A tryptophan set in a short helix, with a second tryptophan and two phenylalanines for company, gave this site its aromatic character. The target was a eukaryotic peptidylprolyl isomerase, and the binder was a three-helix miniprotein of 70 residues. Every structure and binding outcome described here was computed, and none was measured.

Target sequence: MAAKFTKTVLEAGSGPLPQAKQFVTVAADLYLAEGNVGIWSTHKPSGFLFPANKPNPFTYQAGVGSVVPGWEEGVASMQVGEKARLQIPWQYAYGASGNPGFKIPPKADLIFEITVLSVK

Starting binder: DEDEDQRLFIRATDVMRRLREVRRAAAAAGGPSPAQRRRIRRLERELRRLIELLPDARENFMTMMMMMGD

Computed backbone of the complex, before any changes:
């Protein structure tokens, strides 16, 4: 059974794990694994899609399909306060179609660096 | 204060999911049927209204829509 993500902990957390239906707020950076190309960031300028001059943490409801499967399962393993690097194979990200609006090509493996800021 | 915002946020997320589902079905069928087109328009109007009710969450909803890709 292929893993939906590979996680490297960058900073330990100490809070609870996110649970289904909770609201999770994260700081995140997204890269294409090939070439380490920056796509999106809640904190840094990320490209031409969205100017990121101000911090804008991202909030979503866990466990309801708001994010790709590799992200969903990866973050479910992360404590509040934890920062981790998630490598997500394309099959558990945007698949053979990619995401043209996000400038993600077909079959692109992704790297997310995520900090779980809060759950509620 | 935040109970209403939470309810609106949940509803917007649900509308986004329903939009993705009907758009995927339409694409698989070679384009939307008249019924699907009407449903897409209704869901788009509802999403637009919800975003206007939560203007501070606009960028967050744009990110959610992008994260909900195919």
């Amino acid at each position: 059974m292929a893993a939906k993500f590979t996680k490297t902990v960058l900073e330990a957390g100490s809070g609870p794990l996110p649970q289904a239906k909770q609201f999770v707020t994260v700081a995140a950076d997204l890269y294409l694994a090939e070439g380490n190309v920056g796509i999106w960031s809640t904190h840094k300028p990320s490209g031409f899609l969205f100017p990121a001059n101000k911090p804008n943490p991202f909030t979503y409801q866990a466990g309801v399909g708001s994010v790709v499967p590799g992200w969903e399962e990866g973050v479910a393993s992360m404590q509040v306060g934890e920062k981790a690097r998630l490598q997500i194979p394309w099959q558990y990200a945007y698949g053979a179609s990619g995401n043209p609006g996000f400038k993600i090509p077909p079959k692109a493996d992704l790297i997310f660096e995520i900090t779980v800021l809060s759950v509620k | 204060d935040e109970d209403e915002d939470q309810r609106l946020f949940i509803r917007a997320t649900d509308v986004m999911r329903r939009l993705r589902e009907v758009r995927r079905a339409a694409a698989a069928a070679g384009g939307p049927s008249p019924a699907q087109r009407r449903r897409i328009r209704r869901l788009e109007r509802e999403l637009r209204r919800l975003i206007e009710l939560l203007p501070d969450a606009r960028e967050n909803f744009m990110t959610m829509m992008m994260m909900m890709g195919d």

At the start, the binder's third helix laid M67 against the target's W40, F58, W71 and F102, while binder N60 hydrogen-bonded to the backbone of target T59. The first helix rested on target F23 and V64. Each candidate was built on, and compared with, the best design so far, called the reference.

F9M+A57M+M66K pushed predicted binding upward. Binder M9 kept the phenylalanine's contact with target F23 but let go of T59, which the new M57 only grazed. Like the methionine before it, K66 lay on target G101 and F102 and bonded through its backbone to N99; lysine's long carbon chain can pack while its charge stays in water. Binder R17 lost its packing on target V64, and binder E59 its bond to target N56. The contacts offered no clear reason for the gain, but all three mutations entered the reference.

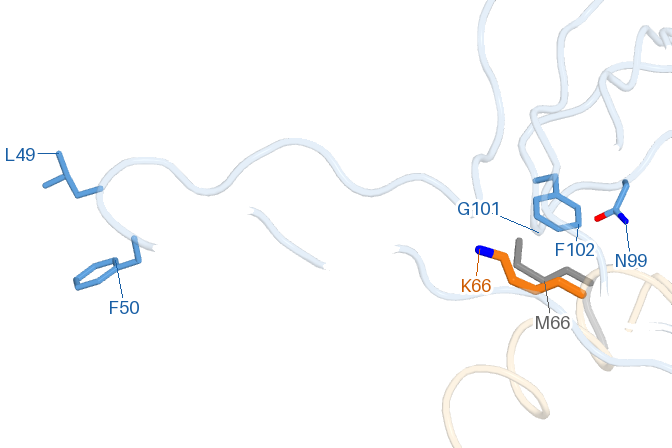
M66K near target N99, G101 and F102, with the old side chain in gray, the new one in orange and target residues in blue. These views use one predicted model apiece and draw its polar contacts as dashes; the discussion ignores those that don't recur across predictions.

R20D+E59I+G69D appeared, in the model, to impair binding severely, leaving no reliable placement for the binder. Binder R20 had donated a hydrogen bond to the backbone of target G65, a role that short, acidic aspartate could hardly fill. Binder E59 and G69 had merely brushed target N56 and N99. Blame could not be divided, and the reference stood.

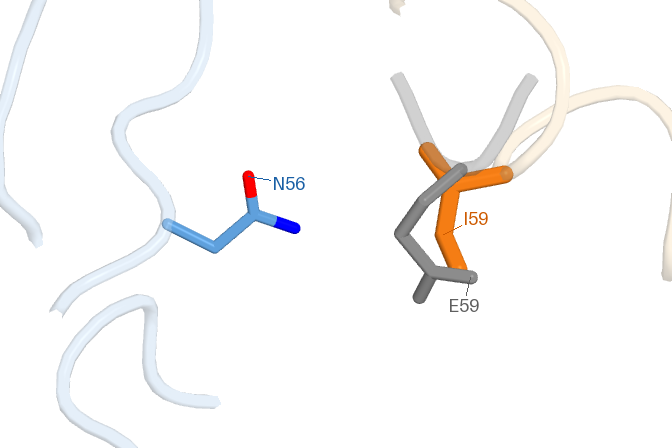
E59I beside target N56, with the variant laid onto the reference pose.

M64Q gave a better predicted binder. Methionine had touched only target F58. Glutamine kept that contact, reached target Y60 and hydrogen-bonded to the backbone of T59, while binder E59 regained its bond to target N56. An amide of similar length probably suited a spot where aromatic rings bordered exposed backbone. Q64 was carried forward.

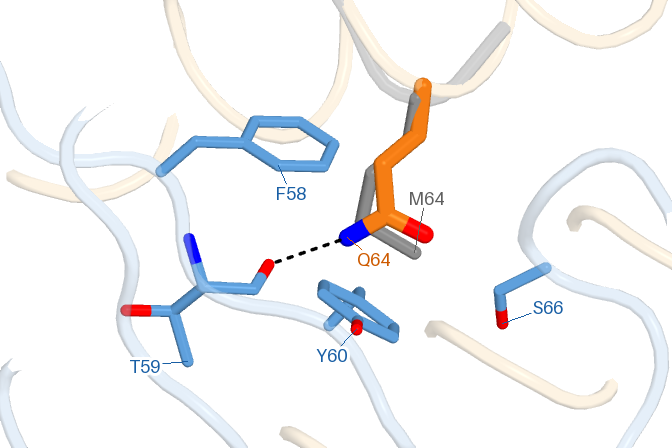
M64Q among target F58, T59, Y60 and S66.

The Q64N+M67L variant was predicted to bind more tightly than the reference, and replaced it. The shorter amide stayed on target F58, gave up Y60 and moved its hydrogen bond from the backbone of T59 to that of S66. Binder L67 kept all four of methionine's aromatic partners and its backbone bond to target Y94. Leucine may have filled the pocket with less flexibility to lose, though neither mutation was tested alone.

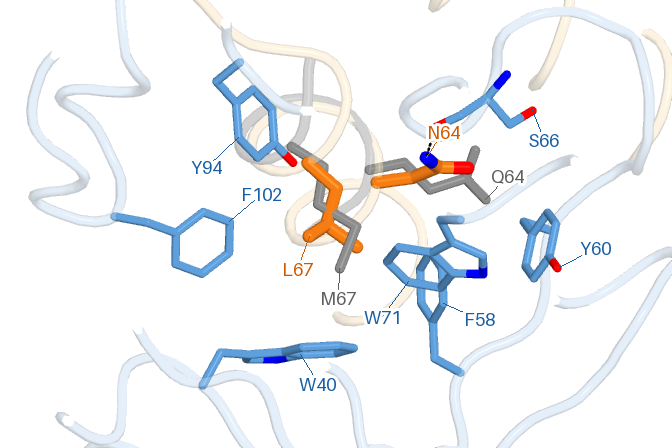
Q64N+M67L with target W40, F58, S66, W71, Y94 and F102.

The computed outcome of I10T+R48E was an improvement, and both were kept. Binder I10 had packed on target F23, whereas the smaller, more polar threonine only skimmed F23 and Q61. Position 48, in the second helix, made no lasting contact with either side chain. The contacts did not explain the gain.

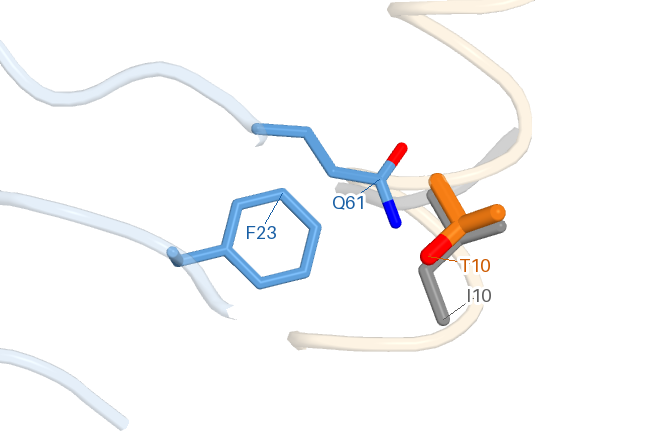
I10T beside target F23 and Q61.

With N64S+K66Y, the modelled complex seemed more loosely bound. Serine still touched target F58 but lost the bond to the S66 backbone. Tyrosine still covered target G101 and F102, but lacked the bond to the G101 backbone that lysine had formed in this reference. The two lost bonds may have outweighed a new contact between binder E59 and target F50, and the candidate was set aside.

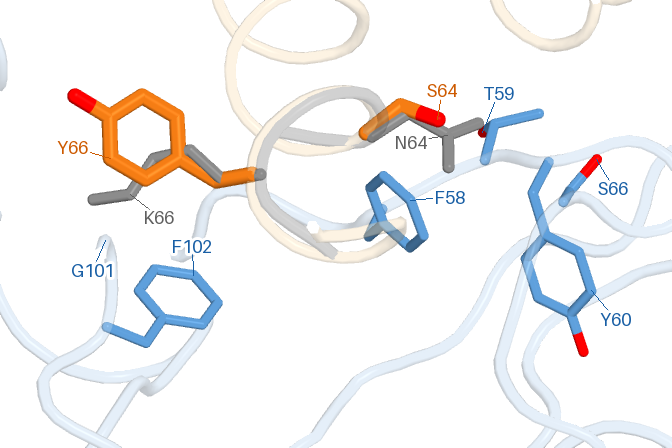
N64S+K66Y with target F58, S66, G101 and F102.

N60L+L67S drove predicted binding sharply downward, and no dependable pose emerged. Leucine had no amide to replace binder N60's bond to the backbone of target T59, and serine was small and polar where L67 had filled an aromatic pocket. Either loss might have been enough. The reference was retained.

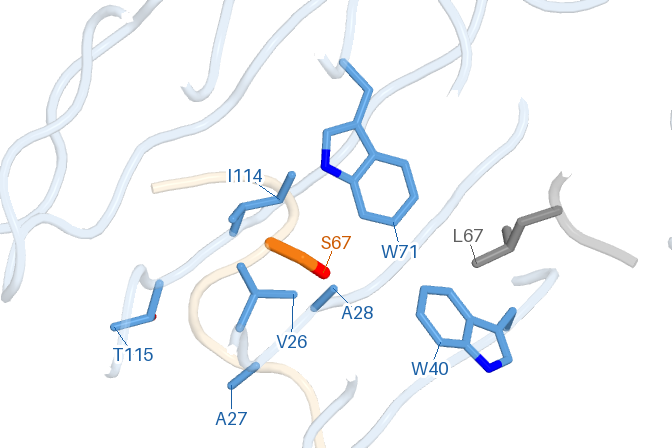
L67S, with the variant laid onto the reference pose and target A27, W40 and W71 drawn.

E2D+R17H+L67Q appeared to weaken computed binding greatly, and the model could not settle on a complex. Binder E2 had hardly reached target K120, but R17 had packed on target V64 and bonded to its backbone, a long reach for histidine. Glutamine at 67 offered a polar amide to a pocket of nonpolar rings, plausibly the heaviest cost. None of the three was kept.

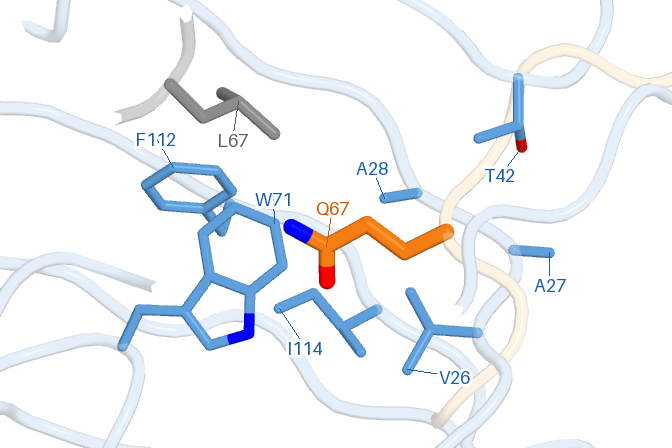
L67Q, with the variant laid onto the reference pose and target T42, W71 and F112 drawn.

M9Y+N64W made a much worse predicted binder and was discarded. Binder Y9 retained target F23 and T59 and added a bond to the T59 backbone. W64 kept asparagine's contact with target F58 and its bond to the S66 backbone, and packed on S66 as well. Only the bond from binder K66 to target G101 disappeared. Two large rings may have strained the fit, but the contacts alone did not account for so large a fall.

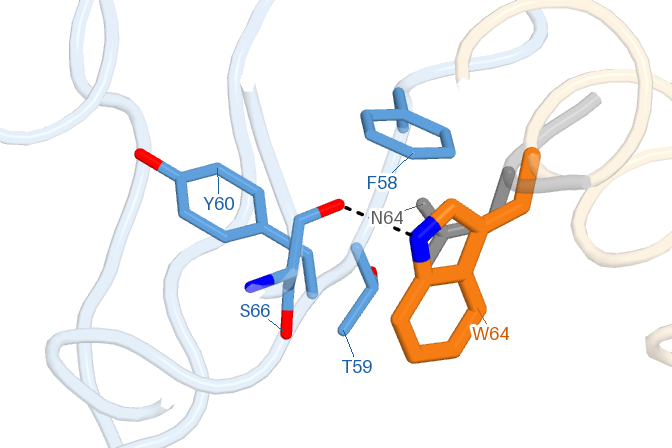
N64W among target F58, T59, Y60 and S66.

The M9V+N60L+G69W variant was expected to bind far less tightly than the reference, which stayed in place. No trustworthy pose was found. Valine shortened the side chain that had lain on target F23 and T59, and leucine again removed the binder's amide at 60. Tryptophan added great bulk where glycine had just fringed target Y94 and N99.

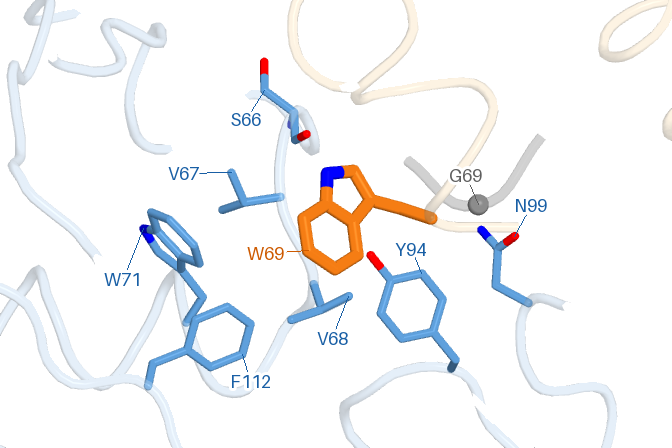
G69W with target V68, W71, Y94 and N99.

The predicted outcome of N64K was a heavy loss, with the binder's position left uncertain. This single mutation exchanged a compact, neutral amide for a long, charged chain. The space between target F58 and S66 had accepted methionine and glutamine, so the charge was a likelier culprit than length alone. N64 remained.

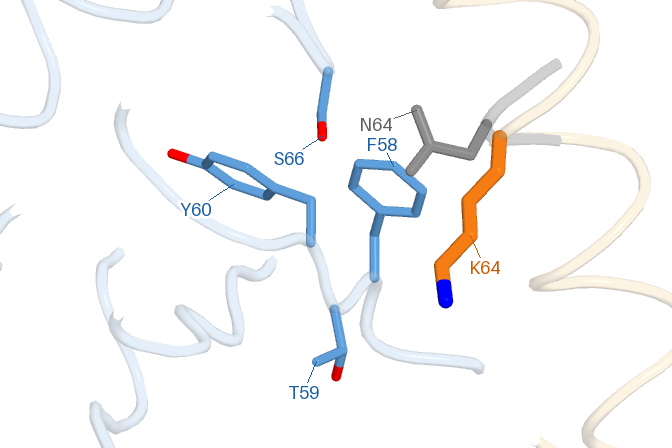
N64K among target F58, T59, Y60 and S66.

With K66G+L67M, the computed complex seemed far more loosely bound and had no convincing pose. Methionine had occupied the aromatic pocket in earlier references, so suspicion fell mainly on glycine. It removed the side chain that had lain on target G101 and F102, and it may have loosened the end of the binder's helix. The reference was unchanged.

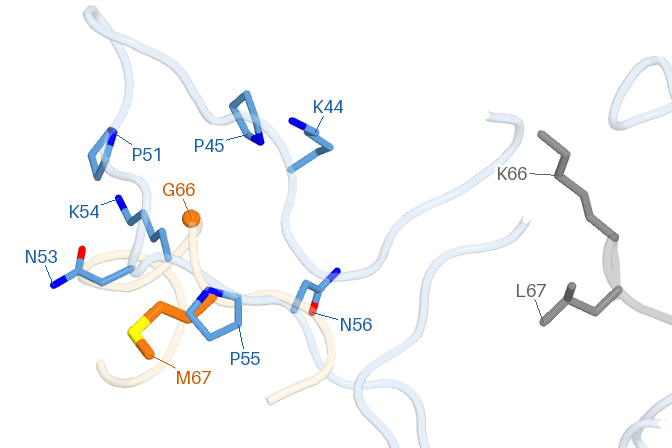
K66G+L67M, with the variant laid onto the reference pose and target K44, P45, P55 and N56 drawn.

E2A+N60Y sent predicted binding steeply downward, with no secure placement, and was dropped. Alanine sacrificed only a faint contact with target K120. Tyrosine put a large ring where binder N60 had fitted against target F58 and T59 and bonded to the backbone, which made it the more probable cause.

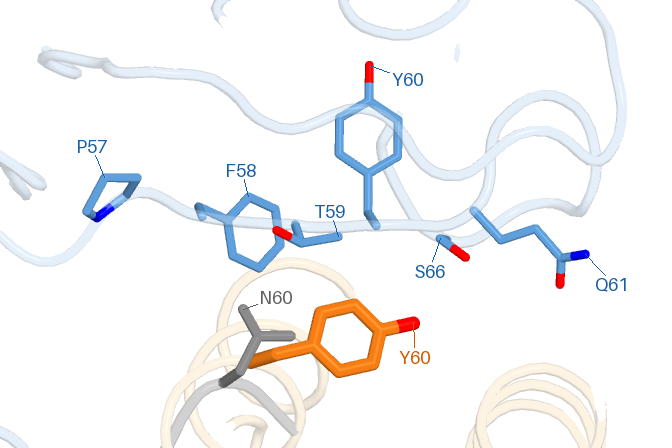
N60Y near target F58, T59, Y60 and Q61.

T10S+N64Y appeared to impair modelled binding. Serine skimmed target F23 and Q61 just as threonine had. Binder Y64 spread over target F58, Y60 and S66, bonding to S66 itself in place of its backbone. Elsewhere, binder M9, T13 and M68 lost their packing on target T59, Q61 and S66, respectively. The ring may have won local contact by displacing the rest of the binder, and the reference held.

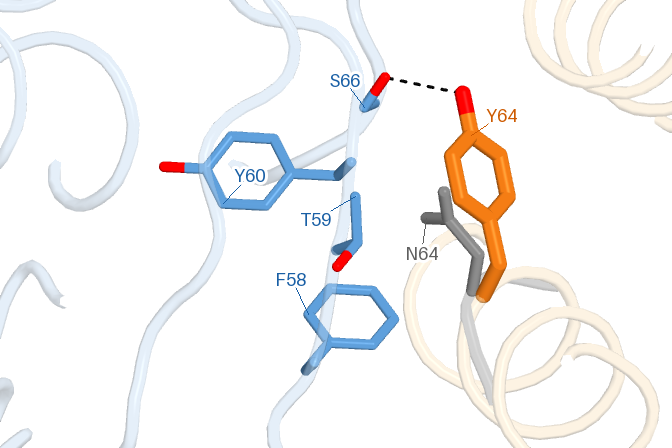
N64Y among target F58, T59, Y60 and S66.

D1S+Q6L yielded a better predicted binder and became the reference. Neither residue at position 1 held a contact. Binder Q6 had packed on target F23 alone, while leucine also reached K120, although binder M9 slipped off target T59. A nonpolar side chain plausibly suited both the ring and the lysine's carbon chain, but the two mutations were never separated.

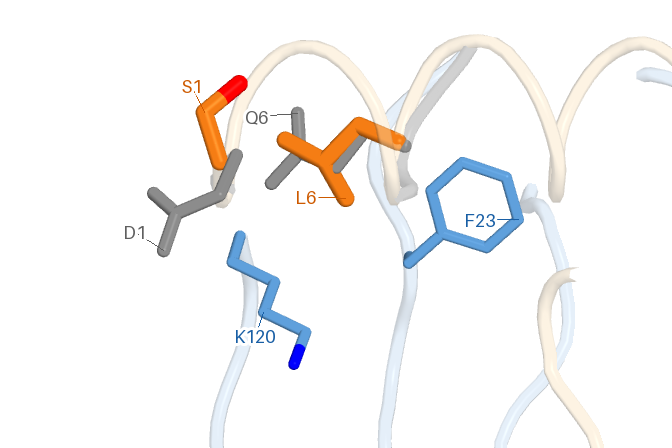
D1S+Q6L with target F23 and K120.

The K66L+L67R variant was predicted to bind much less tightly than the reference, and could not be placed with confidence. Leucine had no amine to bond to the backbone of target G101. Arginine brought a charge that would probably be costly to bury among target W40, F58, W71 and F102. Neither was adopted.

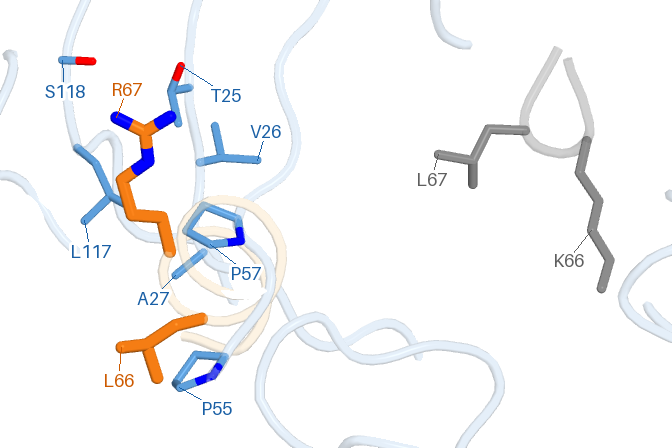
K66L+L67R, with the variant laid onto the reference pose and target V26, P55, P57 and L117 drawn.

The modelled outcome of E2Y+R17P was a loss. Tyrosine packed on target K120, which glutamate had scarcely touched. Proline, however, gave up both of arginine's interactions with target V64 and may have disturbed the binder's first helix. The reference stayed, although the survival of a pose suggested that R17 was not the main anchor.

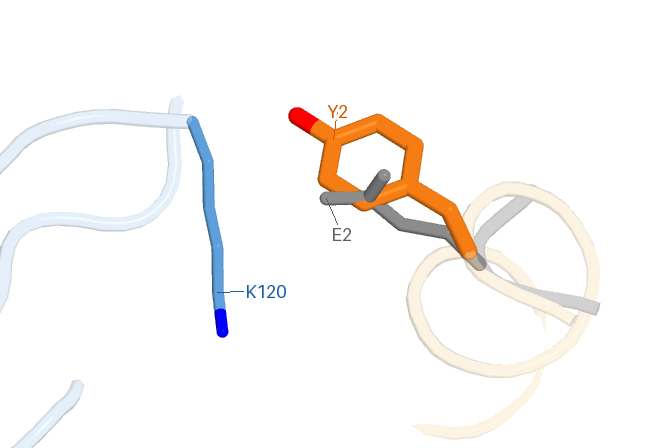
E2Y beside target K120.

With K66N+L67H, the predicted complex seemed much more loosely bound, and its arrangement was unresolved. Asparagine had less reach than lysine along target G101 and F102. Histidine was aromatic like the pocket, but its polar nitrogens probably made it a poor substitute for leucine. The pair was rejected.

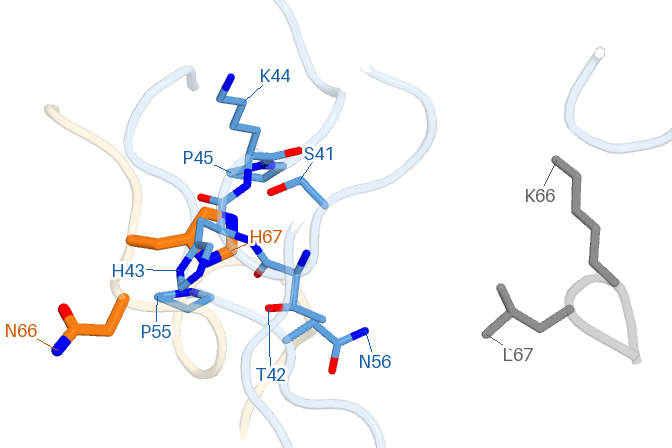
K66N+L67H, with the variant laid onto the reference pose and target T42, H43, K44 and P55 drawn.

N60L+L67I pushed computed binding far downward, although a pose remained. Isoleucine preserved leucine's contacts and added target V67. Binder L60 still packed on target F58 and T59 but lost the backbone bond. Binder N64 switched its own bond from the backbone of target S66 to that of T59, and binder R17 stopped packing on target V64. The missing amide at 60 was a likely cause, though isoleucine's branching and weaker preference for helices could have contributed. The reference was kept.

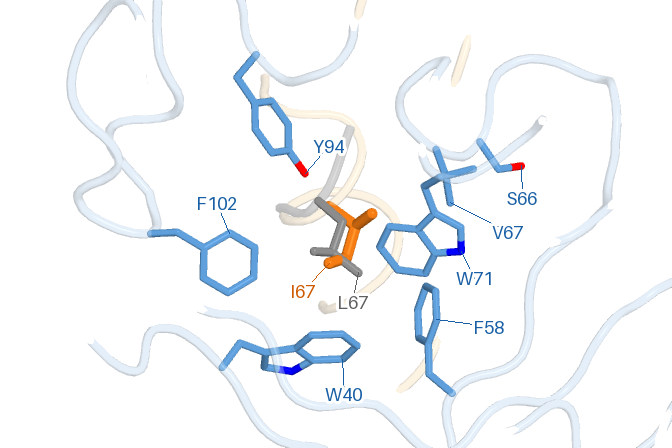
L67I with target W40, F58, V67, W71, Y94 and F102.

The best design overall was therefore the one completed by D1S+Q6L, which also carried F9M, I10T, R48E, A57M, M64N, M66K and M67L. Its predicted binding was far better than that of the start, and its interface was modelled with confidence.

Final binder: SEDEDLRLMTRATDVMRRLREVRRAAAAAGGPSPAQRRRIRRLERELERLIELLPDMRENFMTNMKLMGD

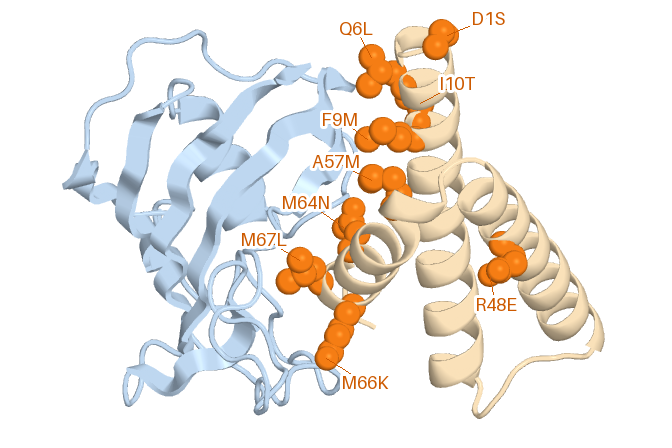
The final complex, with the target in pale blue, the binder in pale orange and the side chains that differ from the start as orange spheres.

The predictions favored a nonpolar anchor at binder position 67, leucine or the earlier methionine, among target W40, F58, W71 and F102, with T63 packed alongside. Around it they favored side chains that could both pack and bond to the target's backbone: asparagine at 60 for T59, a neutral amide at 64 for S66 or T59, and lysine at 66 for G101. On the first helix, they favored leucine at 6 and methionine at 9 against target F23, and arginine at 17 against target V64.

They disfavored lysine at 64 and, always in company with other mutations, polar or charged residues at 67, large rings at 64, glycine at 66, proline at 17 and every replacement tried for N60. Additional contacts often failed to improve predicted binding, and the preferred designs paired a filled aromatic pocket with well-placed hydrogen bonds around its rim.